Editing a minibinder against a PRD domain-containing protein

The target was a PRD domain-containing protein from Thermoactinomycetaceae.

Target sequence: MLPEEVKKRLDLLLDSRQIQPDIYDKVRKNLNRLIREGSIHPDSDSIGPFTSHLAIAVERIKNGKAITETNKQVEELVTDNPDLYRQSDRLLQRCLGQTEHSATKAEIGFITLYMTLVRKNRM

Starting binder sequence: DDEILSKLELNLMSLYIYLMKSNSGYIKEIKKFIKELQKIIDEFRINGSGDEEKAEKLIKEVEKFIKKLQ

Predicted starting complex, target first:
């Protein structure tokens, strides 16, 4: 059971050929798991942007094009939230599955920020 | 193209962090820039490309604004 906004975002990316069906399915399954566990809130204003970012990041990483550039603010967020960083790393690994490319610290850090946003209800 | 999207994403990430700190007198302006960045980012994501001139102008404007927050 996907939130409407998550489904709309994934459908749009798949239909525009920006992601492949295996990425659609892995992102869907992992977001559902996080919602079921209470780790993220489906009513968050950031759930849509998070969904789009995660799906595109997974596609990008699988193609060997992981973003490497970060900034001081994201680095500080990661330093202040080591457990959430590890959770974000695991989320990316689950969405990537078996691949010859791995996520960079920058990509994990971006997911860490989104995880802080989506664990809160509406702002 | 990839470079432009990366810069848009970095600017967006920085603004989210400043918004979460909730200690800025610029909250309305931060939210305005977040919406503008999200819109352009979505266009690049959906179409695989976008209006690069518009994106570069927004990147510079947001970078200047972020310096004021520091």
């Amino acid at each position: 059971m996907l939130p409407e906004e998550v489904k709309k975002r994934l459908d749009l990316l798949l239909d525009s050929r920006q992601i492949q069906p295996d990425i659609y399915d892995k992102v869907r399954k992992n977001l559902n798991r996080l919602i079921r566990e209470g780790s993220i809130h489906p009513d968050s204003d950031s759930i849509g942007p998070f969904t789009s970012h995660l799906a595109i990041a997974v596609e990008r990483i699988k193609n060997g094009k992981a973003i490497t550039e970060t900034n001081k603010q994201v680095e500080e967020l990661v330093t202040d939230n080591p457990d959430l960083y590890r959770q974000s790393d695991r989320l990316l690994q689950r969405c990537l599955g078996q691949t010859e490319h791995s996520a960079t610290k920058a990509e994990i850090g971006f997911i860490t920020l989104y995880m802080t946003l989506v664990r809160k209800n509406r702002m | 193209d990839d470079e432009i999207l990366s810069k848009l994403e970095l600017n967006l990430m920085s603004l989210y962090i400043y918004l979460m700190k909730s200690n800025s007198g610029y909250i309305k302006e931060i939210k305005k820039f977040i919406k503008e960045l999200q819109k352009i980012i979505d266009e690049f994501r959906i179409n695989g490309s976008g209006d690069e001139e518009k994106a570069e102008k927004l990147i510079k404007e947001v970078e200047k604004f972020i310096k004021k927050l520091q």

All structures and binding outcomes here were computed with a model, and none was measured.

Round 1. For M13→H + Y16→R, both in the binder's first helix, predicted binding was about level with the starting design, which remained the running best. M13 had rested against target V74, F110, L113 and Y114, and histidine kept all but V74. Y16 had covered target L113 and L117, whereas arginine only grazed that area. Elsewhere, binder I17 reached target L77 and binder E9 lost its hydrogen bond to target H53. The pair was tolerated, but the effect of either edit alone was unknown.

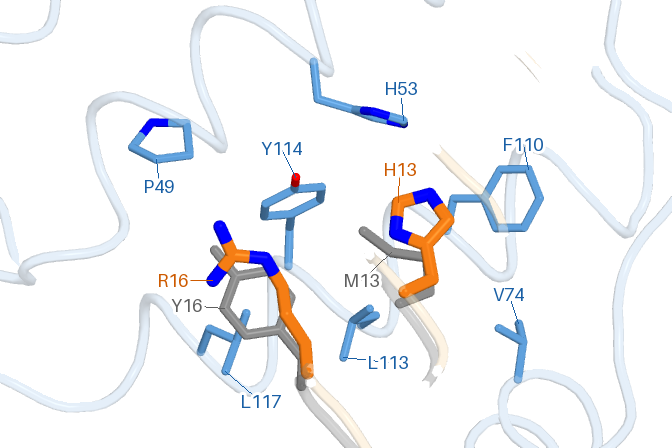
M13→H + Y16→R near target P49, H53, V74, F110, L113, Y114 and L117, with old side chains in gray, new ones in orange and target residues in blue. Here and below, any dashes link polar atoms that lie close in one sampled model; the discussion ignores those that don't recur across predictions.

Round 2. Y18→F, compared with the running best, was predicted to enhance affinity and was carried forward. The first-helix tyrosine had both leaned on target Q73 and hydrogen-bonded to it. Phenylalanine kept only the ring contact, and binder M13 slipped off target V74. The hydroxyl was apparently dispensable, perhaps because its bond did not repay the cost of displacing water, but the contacts alone did not explain the gain.

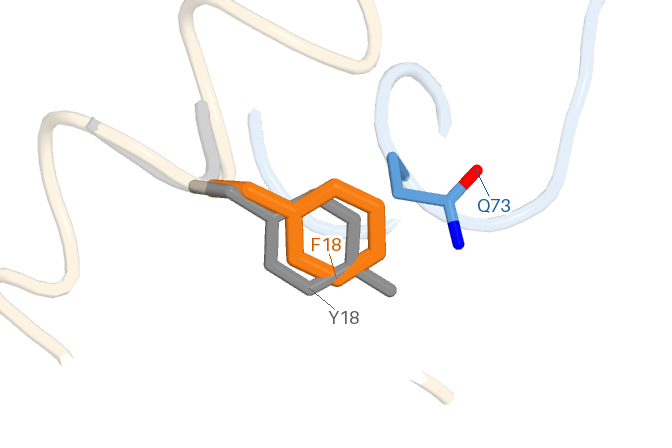
Y18→F beside target Q73.

Round 3. Y16→A lowered predicted affinity sharply and was dropped. Tyrosine had lain across target L113 and L117, and with alanine the model could no longer place the binder reliably. A methyl group was probably too short to cover these leucines. The arginine tolerated in round 1, though paired with another edit, had at least offered a long side chain.

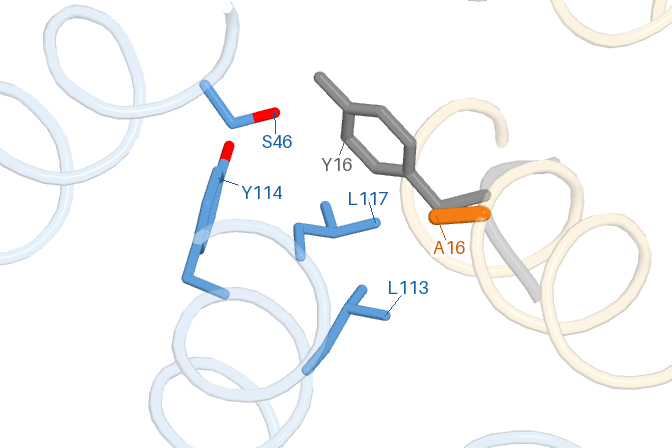
Y16→A with target S46, L113, Y114 and L117.

Round 4. Carrying L12→M, the binder was expected to attach less firmly, so leucine stayed. Both side chains merely brushed target Y114 from the first helix. Binder Q38 gained contact with target P49, but hydrogen bonds were lost from binder E9 to target H53 and from binder S14 to target Q73. The cost may have been indirect, with the more flexible methionine changing how the helix sat.

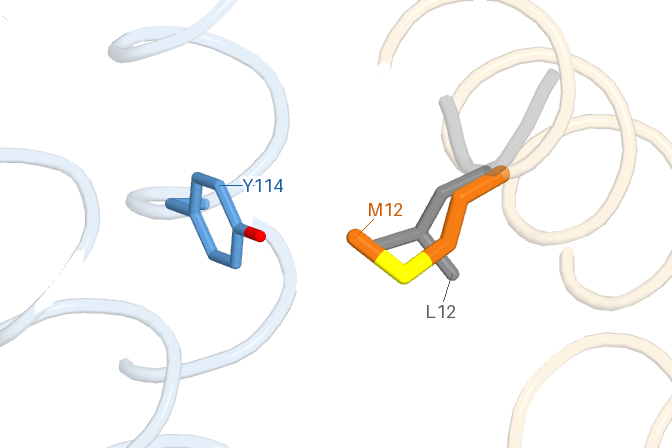
L12→M near target Y114.

Round 5. The variant D2→L + Q70→E showed a predicted gain in affinity and became the running best. Near the start of the first helix, leucine gave up the salt bridge from D2 to target K65 and made only glancing contact. At the binder's C-terminus, glutamate turned a faint contact with target Q73 into a hydrogen bond, a natural pairing of carboxylate and amide. Binder M13 regained target V74, binder S14 settled against Q73, and binder R45 no longer sat close to the like charge of target R9. Neither edit could be credited alone.

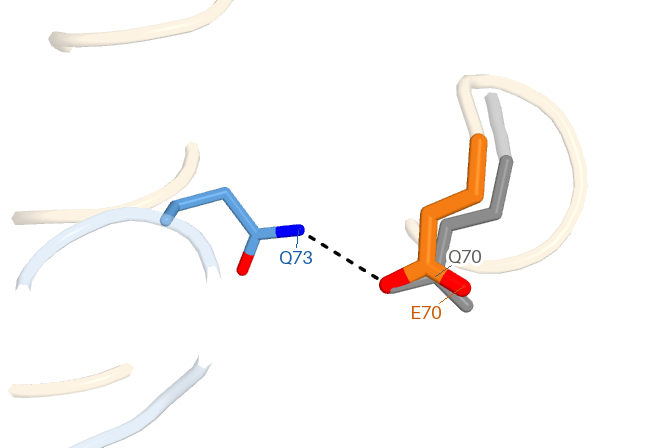
Q70→E beside target Q73.

Round 6. With L10→N, modelled binding rose, and the edit was kept. Leucine, in the first helix, had made packing contacts with target F110 and the loop residues E69, T70 and N71. Asparagine still touched F110 and N71, and it added hydrogen bonds to the E69 backbone and to N71, including one involving backbone. A small amide can satisfy the exposed polar groups of a loop, which may have helped in this design.

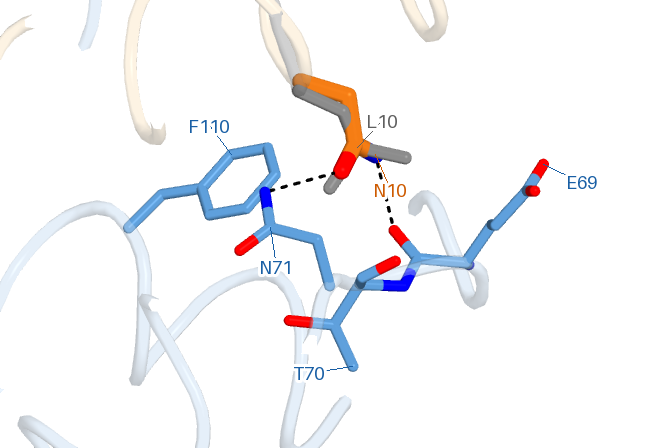
L10→N among target E69, T70, N71 and F110.

Round 7. For R45→Y, in the binder's second helix, the prediction was improved binding, making this the new running best. Arginine had hydrogen-bonded to target H53 and packed against H53 and I56. Tyrosine preserved all of that and also touched target S52. Binder E9 gained contact with target F110 and binder Q38 with P49, while binder Y16 lost contact with Y114. A rigid ring with a polar tip plausibly filled this partly nonpolar site better than a flexible, charged chain.

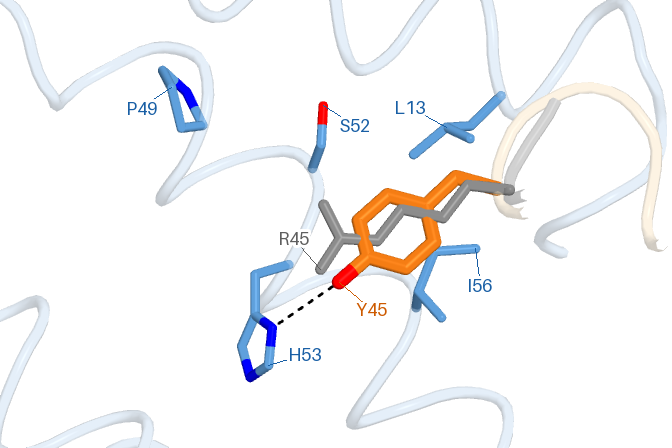
R45→Y with target L13, P49, S52, H53 and I56.

Round 8. S6→A was predicted to preserve the affinity of the running best and was not adopted. Serine and alanine both sat against I67 in the target's loop, and no other contacts changed. This first-helix position did not appear to need a hydroxyl.

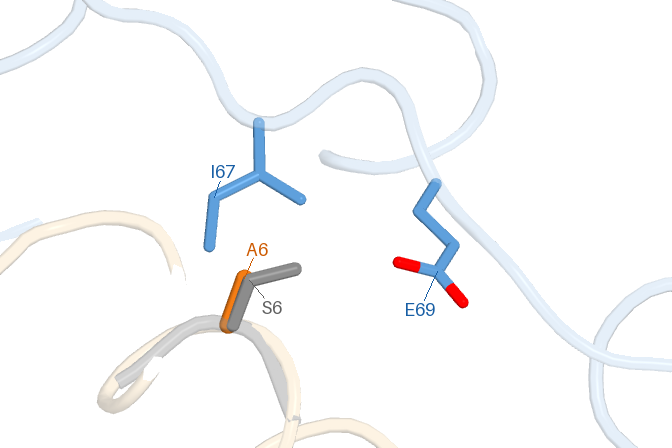
S6→A near target I67 and E69.

Round 9. I17→T left computed affinity essentially unchanged, and isoleucine was retained. From the first helix, isoleucine had reached target Q73, V74, L77 and L113, while the smaller threonine touched only Q73 and L113. The contacts with V74 and L77 therefore seemed expendable. Threonine shares isoleucine's branch at the beta carbon, which may have preserved the fit close to the backbone.

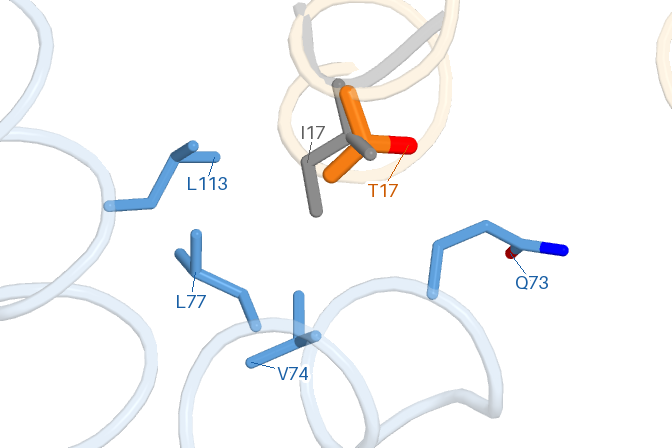
I17→T facing target Q73, V74, L77 and L113.

Round 10. With L2→K, the binder was expected to hold on about as firmly as before, so the running best stood. Leucine had by now come to rest against target K65, and lysine did the same. Even a like charge carried no clear penalty, possibly because both lysines could point their tips into solvent.

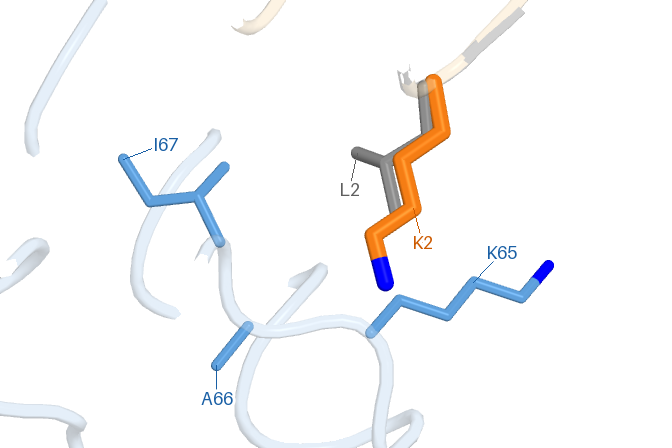
L2→K near target K65, A66 and I67.

Round 11. The variant I17→L suffered a large loss in predicted affinity and was set aside. Leucine touched the same target residues as isoleucine: Q73, V74, L77 and L113. Along the helix, however, binder L2 lost target K65, binder M13 lost V74, and binder N10 exchanged packing on T70 for packing on N71. Since threonine had been tolerated, shape seemed to matter more than hydrophobicity. Leucine branches one carbon farther out and may have nudged the helix out of position.

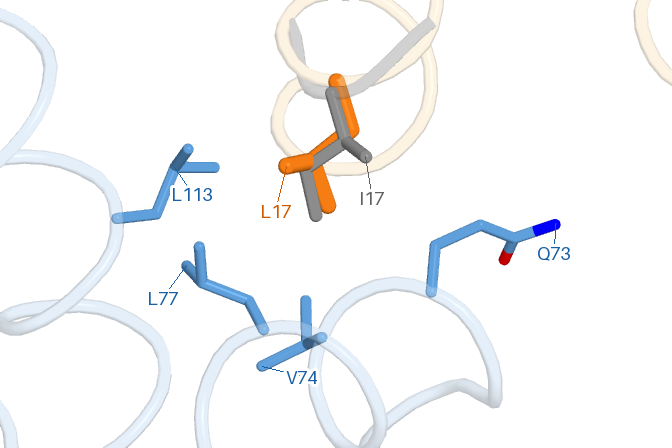
I17→L facing target Q73, V74, L77 and L113.

Round 12. Modelled binding dropped steeply with G48→Y, which was discarded. Glycine, in a binder loop after the second helix, had hardly reached target Q18. Tyrosine packed against Q18 and binder E9 gained a hydrogen bond to target H53, but the backbone hydrogen bond between binder I46 and target S16 disappeared. Glycine allows backbone angles that other residues resist, so replacing it may have distorted the end of the helix.

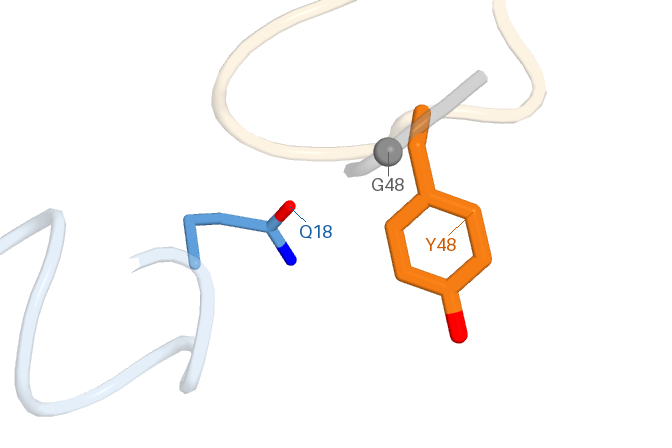
G48→Y beside target Q18.

Round 13. For N10→L, the prediction was little change from the running best, and asparagine stayed. Leucine replaced the hydrogen bonds to the target loop with packing against E69, T70, N71 and F110. Binder L2 picked up target I67, while binder E9 lost F110. This reversed round 6 without clearly undoing its gain. The binder now carried Y45, so asparagine's advantage may have depended on context or been modest to begin with.

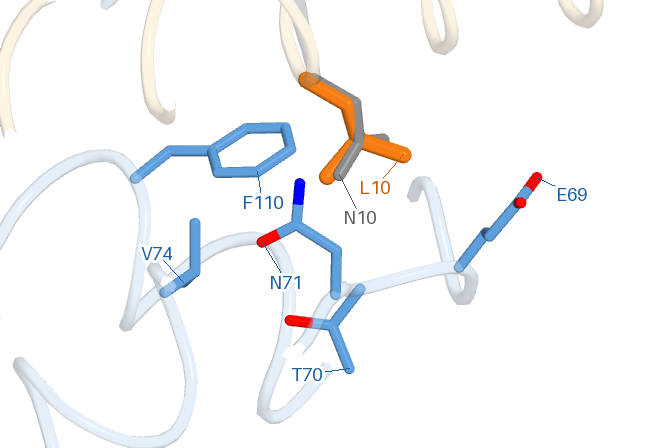
N10→L among target E69, T70, N71, V74 and F110.

Round 14. M20→Y was predicted to maintain affinity at about the level of the running best and was not carried forward. Methionine, late in the first helix, had touched target T116 and L117. Tyrosine kept only L117, and binder E9 again lost target F110. The site seemed to accept either large side chain, with no benefit from a ring.

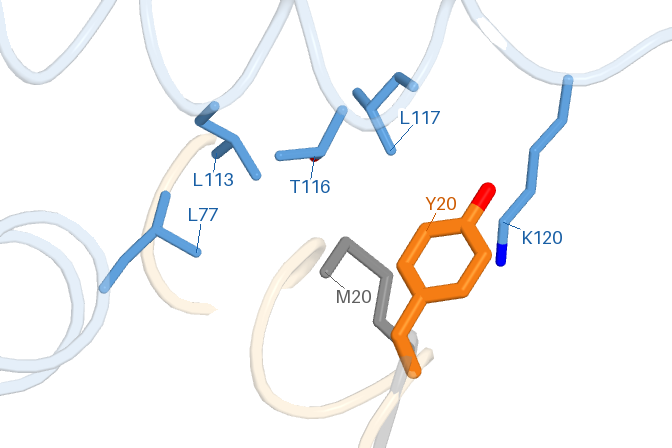
M20→Y with target L77, L113, T116, L117 and K120.

Round 15. Y45→W cut predicted affinity heavily, and tyrosine was kept. Tryptophan still lay against target S52, H53 and I56, but it lacked the hydrogen bond to H53 that both arginine and tyrosine had made. In the other helix, binder E9 lost target F110 and binder I17 lost L77. The missing bond and the wider ring could both have contributed.

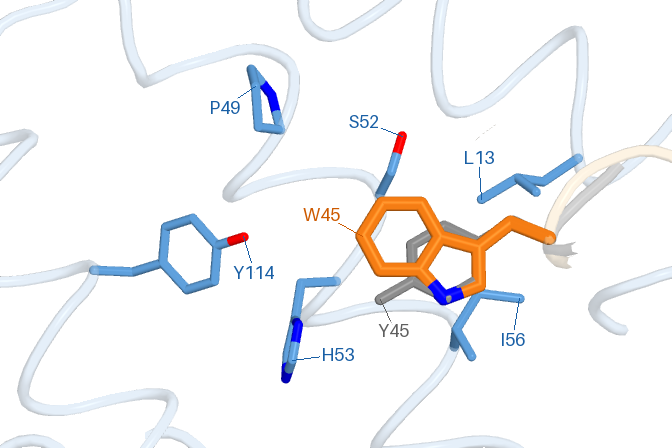
Y45→W with target L13, P49, S52, H53, I56 and Y114.

Round 16. Carrying E9→L, the binder was expected to attach far less firmly, and the edit was dropped. The first-helix glutamate had formed a salt bridge with target R60 and rested on F110. Leucine only skimmed target Y114, and the binder shifted its pose. Binder N10 lost its contacts with target E69 and T70 and bonded to Y114 instead, while binder M13 reached L117 and binder S14 reached L113. The charge pair had probably helped hold the helix in register.

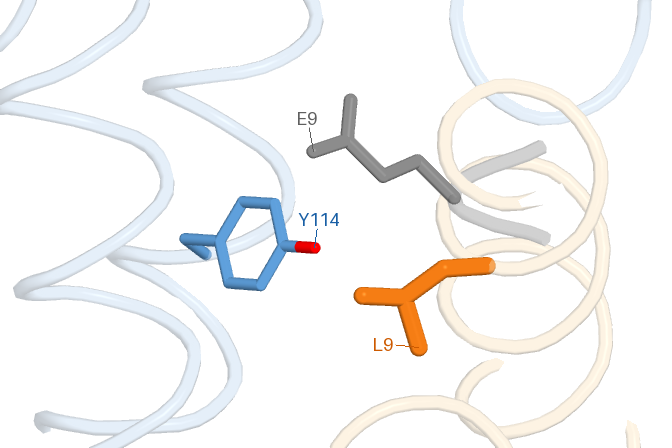
E9→L near target Y114, with the old binder laid onto the new pose.

Round 17. The variant S6→T showed a large predicted loss in affinity and was not kept. Threonine touched target I67 just as serine had, and the only contact lost was between binder E9 and target F110. That did not explain the drop, since the same contact had gone without penalty in rounds 13 and 14. Given that alanine was tolerated, threonine's extra methyl may have crowded the site or suited the helix poorly.

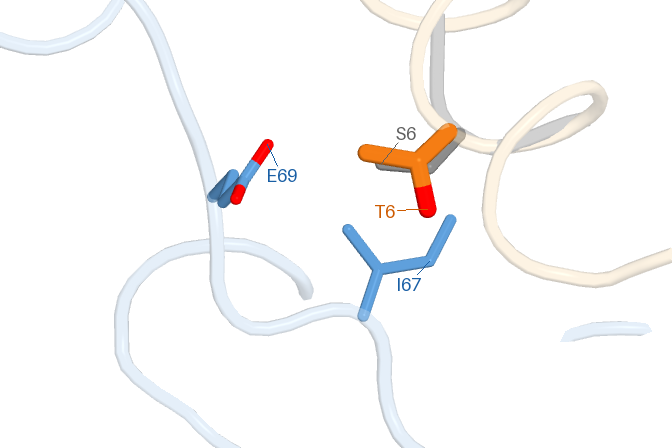
S6→T near target I67 and E69.

Round 18. With Y16→L + I46→F, modelled binding fell a long way, and neither edit was kept. Y16 had covered target L113 and L117. In the second helix, I46 had packed against target L12 and made a backbone hydrogen bond to target S16. The variant yielded no trustworthy complex to inspect. Shortening position 16 echoed round 3, but the bulkier ring at 46 could also have been responsible.

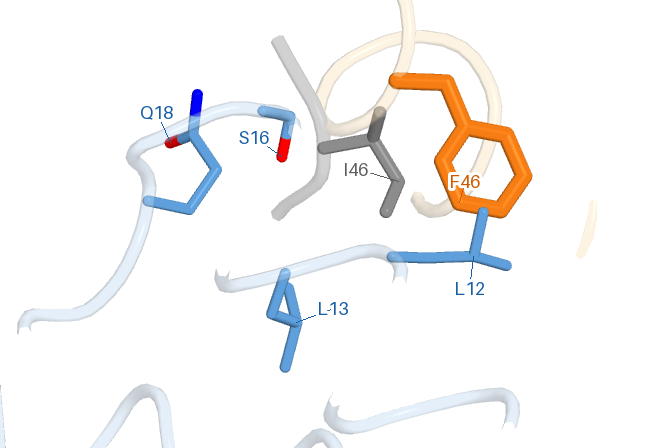
I46→F with target L12, L13, S16 and Q18.

Round 19. For F18→W + D42→V, the prediction was much weaker binding, leaving the running best in place. F18 had leaned on target Q73, and D42, in the second helix, had formed a salt bridge with target R9. The model found no convincing arrangement for the variant. Valine could not pair with arginine, and tryptophan may have been too large beside Q73, but the two effects could not be separated.

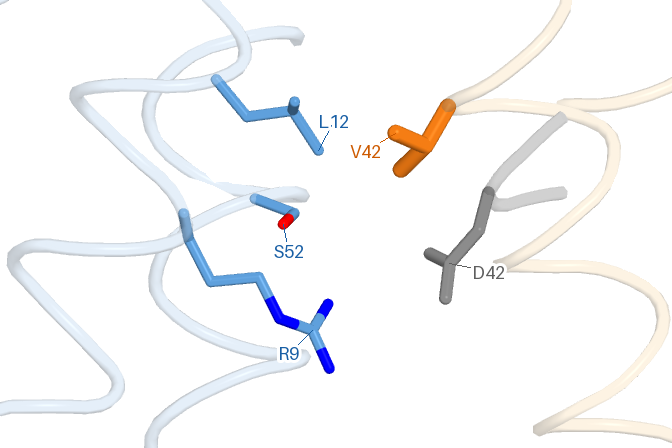
D42→V with target R9, L12 and S52.

The best design overall was the one reached in round 7, carrying D2→L + L10→N + Y18→F + R45→Y + Q70→E. It was predicted to bind far better than the starting design, and its interface was modelled with confidence.

Final binder sequence: DLEILSKLENNLMSLYIFLMKSNSGYIKEIKKFIKELQKIIDEFYINGSGDEEKAEKLIKEVEKFIKKLE

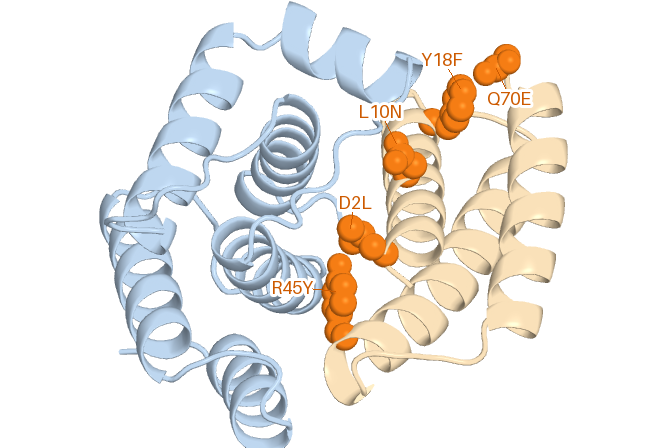
The final complex, with the target in pale blue, the binder in pale orange and side chains that differ from the start as orange spheres.

The predictions favored a binder whose first helix covered the target's nonpolar patch of V74, L77, F110, L113, Y114 and L117, using binder M13, Y16, I17 and M20. They favored a long side chain at binder position 16 and a beta-branched one at 17, while 20 accepted methionine or tyrosine. Along the target's loop, binder position 6 needed to stay as small as serine or alanine. Asparagine at 10 supplied hydrogen bonds there, although leucine did about as well in the final background, and position 2 took either leucine or lysine. Beside target Q73, phenylalanine was preferred to tyrosine at binder position 18, while the support for E70 came only from a paired edit.

On either side of that patch, the predictions favored binder E9 paired with target R60 and binder Y45 against target S52, H53 and I56, with a hydrogen bond to H53. The best design also kept binder D42 opposite target R9 and binder I46 against target L12, though neither was tested alone. The binder changes to avoid, by these predictions, were removing the acid at 9, trimming 16 to alanine, and placing tyrosine at the loop glycine 48 or tryptophan at 45. Even the conservative-looking S6→T, L12→M and I17→L weakened modelled binding, suggesting that this target was sensitive to side-chain shape as well as chemistry.